# Designing a minibinder for a Pseudoalteromonas phosphotyrosine protein phosphatase

The target was a phosphotyrosine protein phosphatase from Pseudoalteromonas.

Target sequence: MNLLFICSQNKLRSPTAESIFSDLPNVNVRSAGLNNNAEIPLGVDDVVWAHYIFVMEQAQIKKLRTYFKKHLKEQRVICLGIPDDYEYMEPALIKLFKQKVPQYINA

Starting binder: QSLDSLRRQIDALAQELMQENPEMRRALRRMQRLFERAIAVRDAYSLAIYVQYSRRIRAKFGGNAARFRRLSELRLAYVRASQ

Computed backbone of the complex, before any changes:
């Protein structure tokens, strides 16, 4: 099961999710950013690879669809509703990911 | 040197670095991911992103800089040979 976490710059929110879910059995995790200055820019290879795509904010869904429309087919796209208010690996951010993500990946 | 030989050397050295540096495994996997993108897409932008990330990782990796340099050199040789 391939999980892709997307935020704007790939520095704080999405790398936190990648870090905490990478050790789950039967799960492969990547993270990327939608902005030009992202640490890892989102690529077509990431979108095609993913089964689940988690964005942090609704505006990121619009940007994802604008740039990757023809590569978005059967992936489940989910907005977690996590604002840009957290540092990398902040305990409150980790708690939010652990509360929100597991409900989607149990099948 | 053949593409197959370069690929085997790349894979072996990347595996060694990941085994010896568990704290860097995510960064090394990200570097490999950008390399694979560069050889599949075959454009200057994808290669530049790989090179930029590789330089950033090397700067953070103090004591193993020589082995990071060799891995980067092998990957650039692979890109050149695959053109």
């Amino acid at each position: 099961m391939n999980l892709l976490f997307i935020c704007s710059q790939n520095k704080l929110r999405s790398p936190t999710a990648e870090s905490i879910f990478s050790d789950l059995p039967n799960v492969n995790v990547r993270s990327a950013g939608l902005n030009n200055n992202a640490e890892i820019p989102l690529g077509v290879d990431d979108v095609v690879w993913a089964h689940y795509i988690f964005v942090m904010e609704q505006a990121q869904i619009k940007k994802l669809r604008t740039y990757f429309k023809k590569h978005l087919k059967e992936q489940r796209v989910i907005c977690l509703g996590i604002p840009d208010d957290y540092e990398y690996m902040e305990p409150a951010l980790i708690k939010l990911f652990k509360q929100k993500v597991p409900q989607y990946i149990n099948a | 040197q053949s593409l197959d030989s370069l690929r085997r050397q790349i894979d072996a050295l990347a595996q060694e670095l990941m085994q010896e540096n568990p704290e860097m495994r995510r960064a090394l996997r990200r570097m490999q991911r950008l390399f694979e993108r560069a050889i599949a897409v075959r454009d200057a932008y994808s290669l530049a992103i790989y090179v930029q990330y590789s330089r950033r990782i090397r700067a953070k990796f103090g004591g193993n800089a020589a082995r990071f340099r060799r891995l980067s050199e092998l990957r650039l040789a692979y890109v050149r040979a695959s053109q």

All structures here were modelled, so every effect on binding is a prediction rather than a measurement.

## Binder helices 2 and 3

Round 1 changed R to L at position 26, R to Y at position 30 and L to I at position 34, and predicted affinity fell sharply from that of the starting design, the first incumbent. On helix 2, binder R26 had rested against target E18 and S19, and L34 against target I40. Binder R30 had hydrogen-bonded to target N10 and S31, formed salt bridges with E18 and E39, and touched I40. The variant could not be placed reliably, and no single change could be blamed.

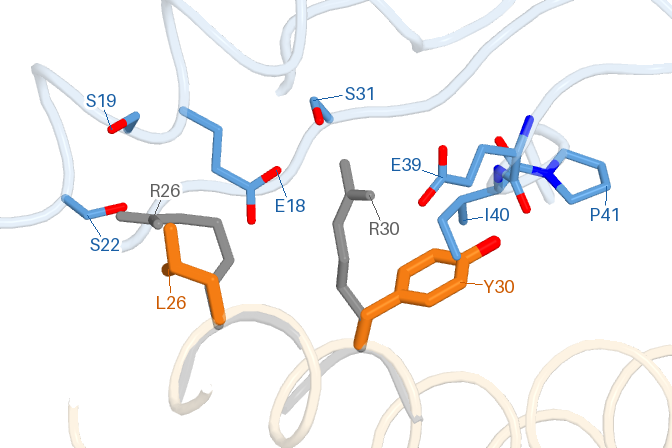
R to Y at position 30 and R to L at position 26, overlaid on the earlier pose near target E18, S19 and I40, with old side chains gray, new ones orange and target residues blue. Only one of the repeated predictions is pictured each time, with dashes for its possible hydrogen bonds; the text follows the consensus of the predictions, so the two can differ.

In round 2, R to K at position 56 left the binder's predicted grip about the same. Both side chains, positively charged and on helix 3, only grazed target E39. The incumbent stayed.

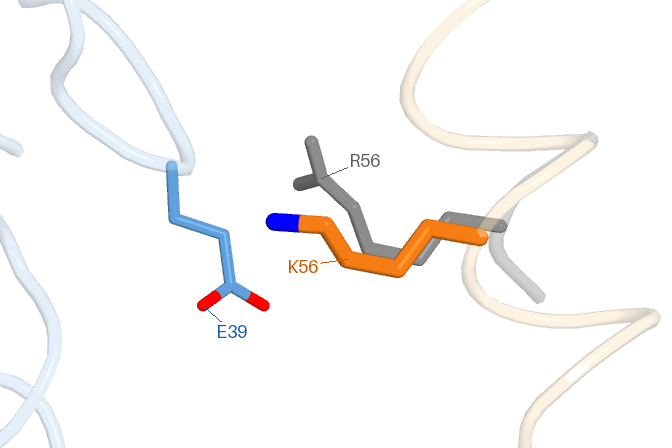
R to K at position 56, with target E39.

Following round 3's change, Y to F at position 53, the modelled complex was less stable. Either ring on helix 3 lay against target E39 and I40, and binder R33 even gained contact with I40. The contacts did not explain why losing the hydroxyl hurt, but Y53 stayed.

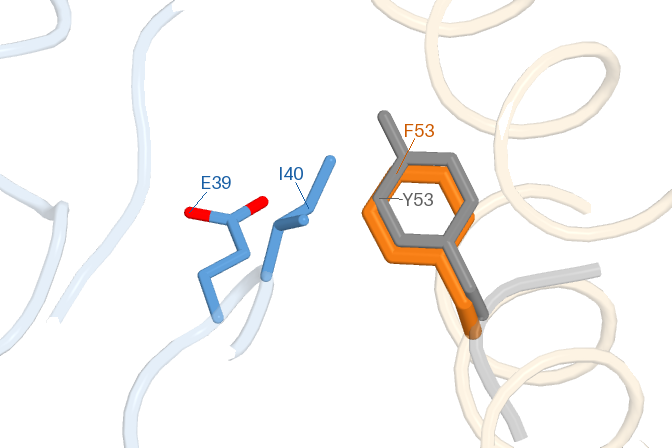
Y to F at position 53, with target E39 and I40.

For round 4's variant, R to V at position 30, predicted affinity dropped steeply. Valine touched target E39 and I40 but could make none of arginine's hydrogen bonds or salt bridges. The binder shifted: its R26 left target E18 and S19 for N10 and P15, and its I49 lost target P41. Arginine's reach and charge seemed to hold the helix in place against this acidic patch.

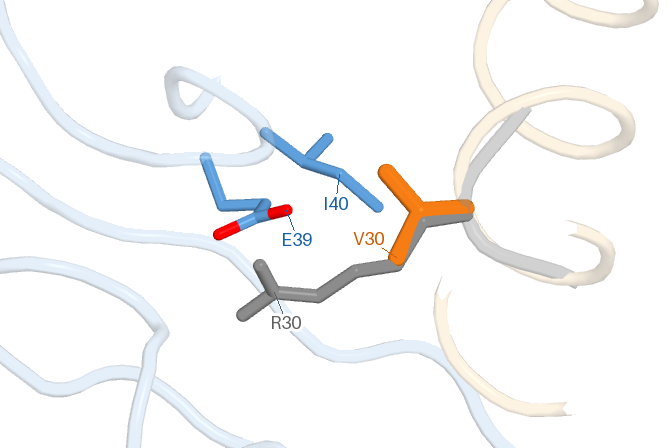
R to V at position 30, with the old binder overlaid on the new pose beside target E39 and I40.

Round 5 combined R to T at position 26, R to Y at position 30 and Y to H at position 53, making the binder a much weaker predicted partner. No dependable pose emerged. Losing binder R30's polar network was a plausible cause, though the contacts of R26 and Y53 were also at stake.

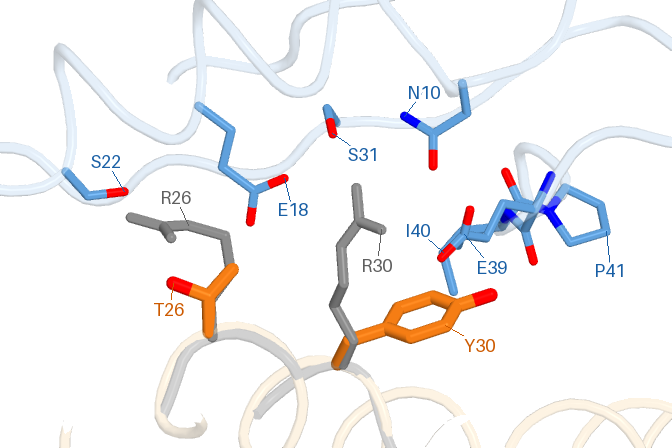
R to Y at position 30 and R to T at position 26, overlaid on the earlier pose near target N10, E18, S31 and E39.

## Around target E18 and S19

After R to N at position 29 in round 6, the complex was predicted to be about equally stable. Neither residue at this helix 2 position kept steady contact with the target, although binder R26 lost touch with target E18. The starting design remained the incumbent.

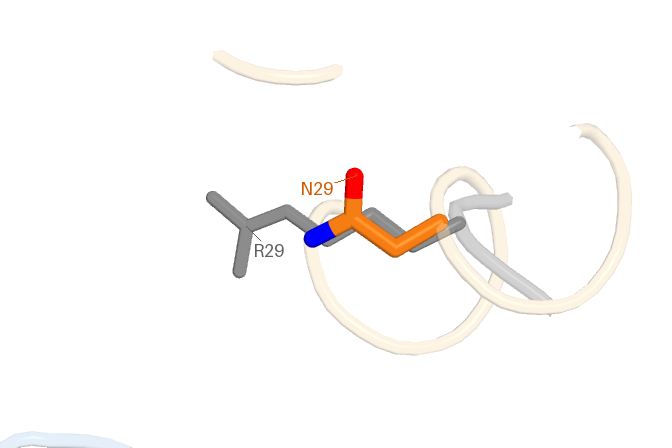
R to N at position 29, with no target residue near enough to draw.

Round 7 changed M to K at position 18, R to I at position 26 and R to K at position 56, and predicted affinity rose. Binder position 18, on helix 1, had no lasting target contact before or after. Binder I26 kept arginine's contacts with target E18 and S19 and added S22, while K56 now formed a salt bridge with target E39. This round could not divide the credit, and all three changes entered the new incumbent.

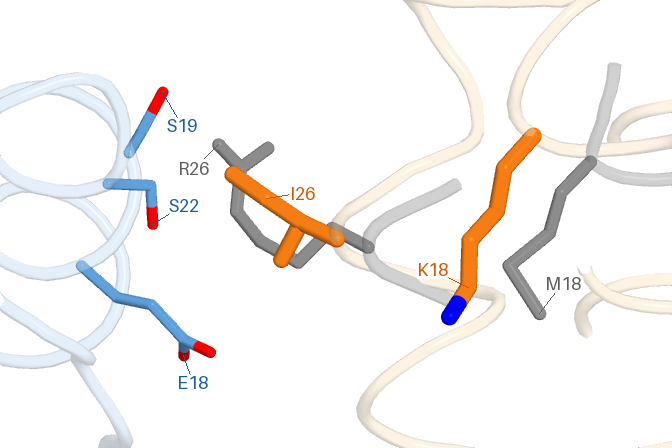
R to I at position 26 and M to K at position 18, with target E18, S19 and S22.

In round 8, I to R at position 26 made the binder hold the target less well in the prediction. Arginine hydrogen-bonded to target S19 but gave up isoleucine's snug contact with E18, S19 and S22. This reversal isolated position 26, suggesting that a compact nonpolar side chain suited the face of this target helix better than a long, flexible, charged one. I26 stayed.

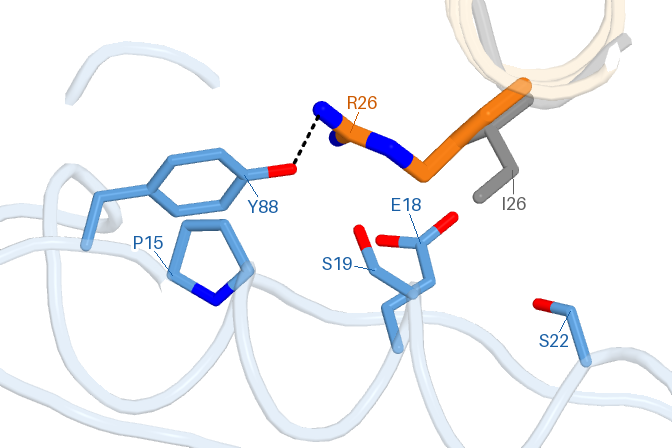
I to R at position 26, with target P15, E18, S19 and S22.

## Target I40 and its neighbours

Following round 9's changes, L to V at position 34, R to Q at position 37 and I to K at position 49, the modelled complex was far less stable, with no trustworthy pose. Binder R37, on helix 2, had formed salt bridges with target D45 and D46 and a hydrogen bond to the backbone of P41. Binder L34 and I49 had covered target I40 and P41. Glutamine lacked the charge, valine was shorter and lysine brought charge to a nonpolar contact, so any might have contributed.

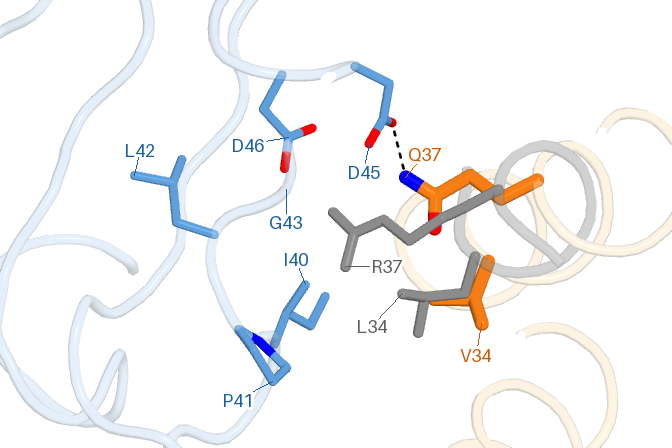
R to Q at position 37 and L to V at position 34, with target I40, P41, D45 and D46.

Round 10 changed I to L at position 26, R to A at position 33 and L to I at position 34, and predicted affinity fell far below the incumbent's. Binder R33, on helix 2, had paired with target D46 and hydrogen-bonded to the backbone of S31, despite lying against the like-charged target R30. Alanine could make neither bond, but the other changes also reshaped contacting side chains, and the uncertain pose left the cause open.

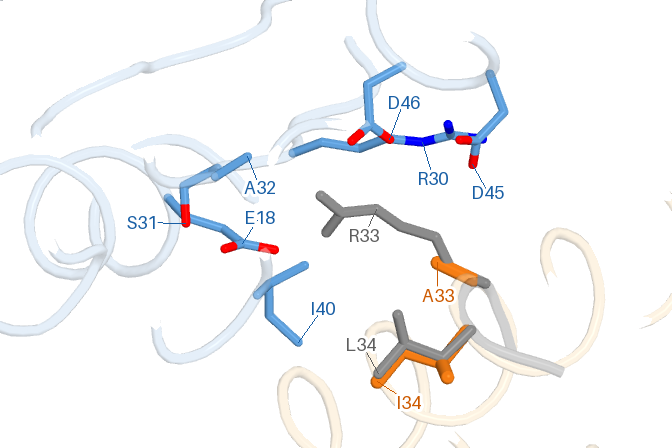
R to A at position 33 and L to I at position 34, overlaid on the earlier pose near target R30, S31, I40 and D46.

In round 11, L to F at position 34 made predicted binding much worse. Phenylalanine still met target I40, but binder Y53 lost that contact and I26 lost target S22. The larger ring may have pushed the surfaces apart, despite a new salt bridge from binder R29 to target E18.

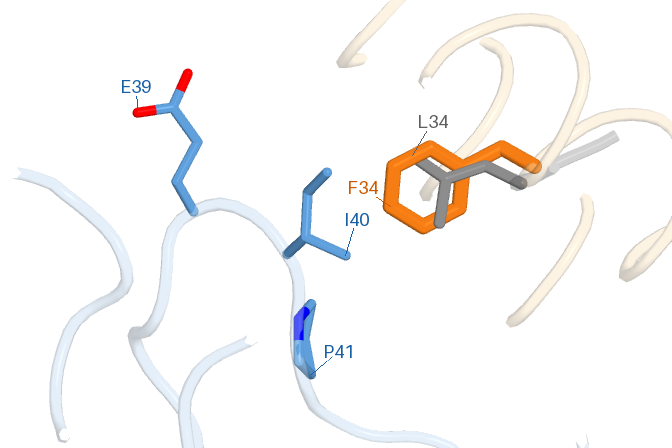
L to F at position 34, with target E39, I40 and P41.

After L to N at position 34 in round 12, the complex was predicted to be far less stable. Polar asparagine only brushed target I40, and new bonds from binder R29 to target E18 and the V29 backbone did not compensate. Together with round 11, this suggested that the position needed both leucine's size and its hydrophobic character, and L34 stayed.

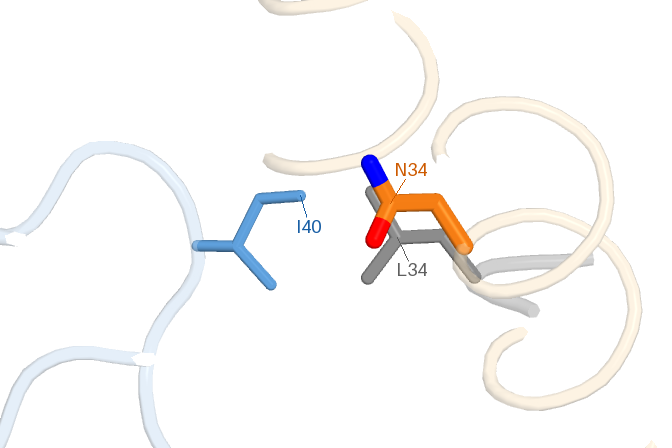
L to N at position 34, with target I40.

Round 13 tried Y to F at position 53 on the current incumbent, and predicted affinity fell. As in round 3, the ring kept its contacts with target E39 and I40, and binder R33 gained I40. The hydroxyl appeared to matter in both backgrounds, though no hydrogen bond to the target accounted for it.

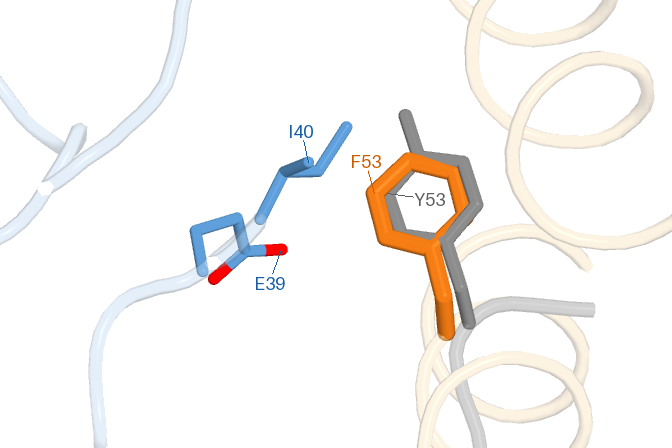
Y to F at position 53, with target E39 and I40.

## Binder helix 4 and the charged contacts

In round 14, S to D at position 72 improved predicted binding. Neither residue on helix 4 made steady contact with the target, but binder R29 gained a salt bridge with target E18 and a hydrogen bond to the V29 backbone. Those bonds had also appeared in round 12's much weaker variant, so they did not settle the explanation. The effect was presumably indirect, and D72 joined the incumbent.

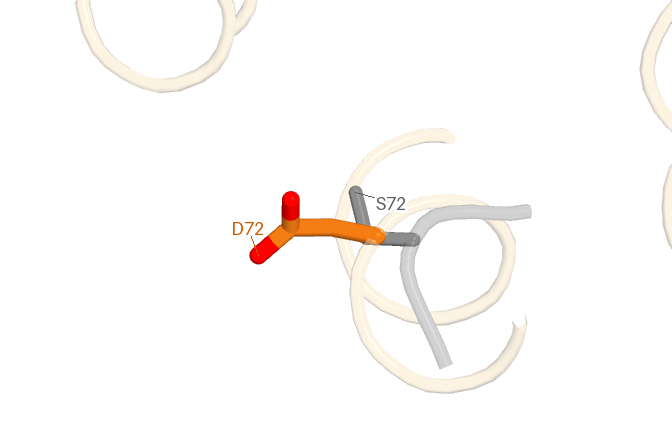
S to D at position 72, with no target residue near enough to draw.

Following round 15's changes, R to M at position 30, R to K at position 37 and K to E at position 56, the modelled complex was much less stable and its pose unresolved. Methionine removed the charge that had paired with target E18. Lysine kept a charge for target D45 and D46 but offered fewer hydrogen-bond donors, while glutamate replaced the partner of target E39 with a like charge. Their separate costs were unknown.

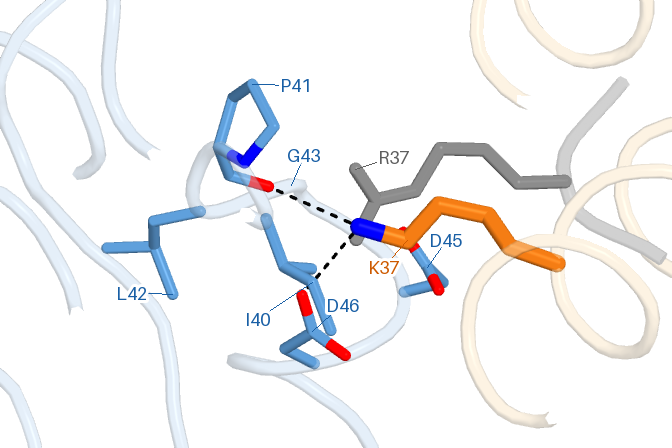
R to K at position 37, with target P41, D45 and D46.

Round 16 changed R to I at position 30, R to W at position 33 and R to Q at position 37, and predicted affinity plunged. The variant found no convincing placement, probably because these neutral side chains could not replace the arginines' salt bridges to target E18, D45 and D46. The incumbent stayed.

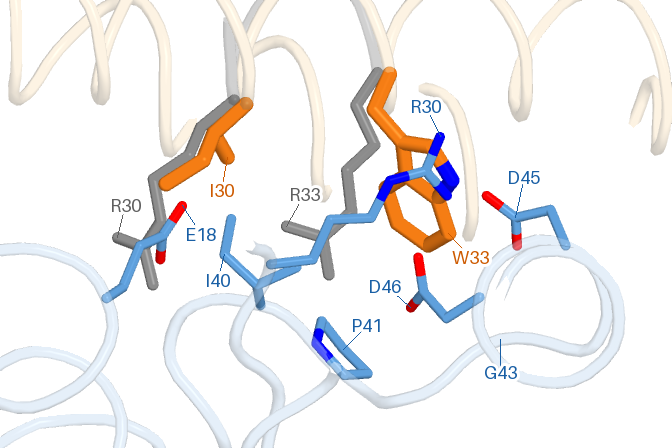
R to W at position 33 and R to I at position 30, overlaid on the earlier pose near target E18, R30 and D46.

## The whole interface

The best design was round 14's, carrying K18, I26, K56 and D72. It had a confidently modelled interface and was predicted to bind far better than the start.

Final binder: QSLDSLRRQIDALAQELKQENPEMRIALRRMQRLFERAIAVRDAYSLAIYVQYSRKIRAKFGGNAARFRRLDELRLAYVRASQ

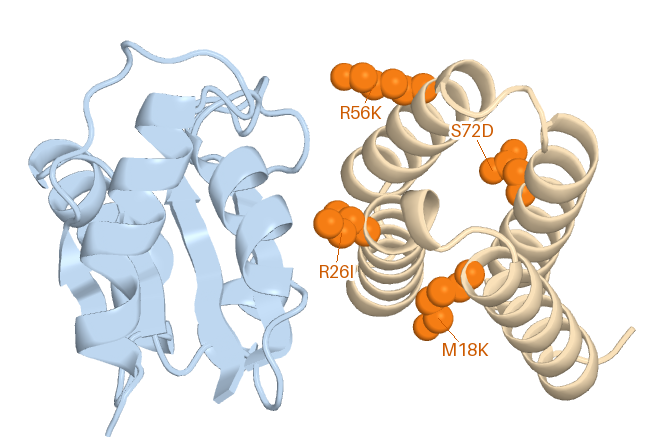
The final complex, with the target pale blue, the binder pale orange and side chains that differ from the start as orange spheres.

The predictions favor a positively charged helix 2 facing the target's acidic residues. Binder R30 has the clearest support, reaching target N10, E18 and S31. R33 and R37 pair with target D46, and R37 with D45 too, though they were changed only in combinations. In the final model, binder R25, R29 and K56 add salt bridges to target D23, E18 and E39, respectively.

Among these charges, the predictions favor well-fitted packing: binder I26 against target E18 and S19, L34 on I40, and Y53 across E39 and I40, with I49 on P41 less directly tested. They argue against stripping the central arginines of their charge, putting a bulky or polar residue at position 34, returning position 26 to arginine, or removing the hydroxyl of Y53.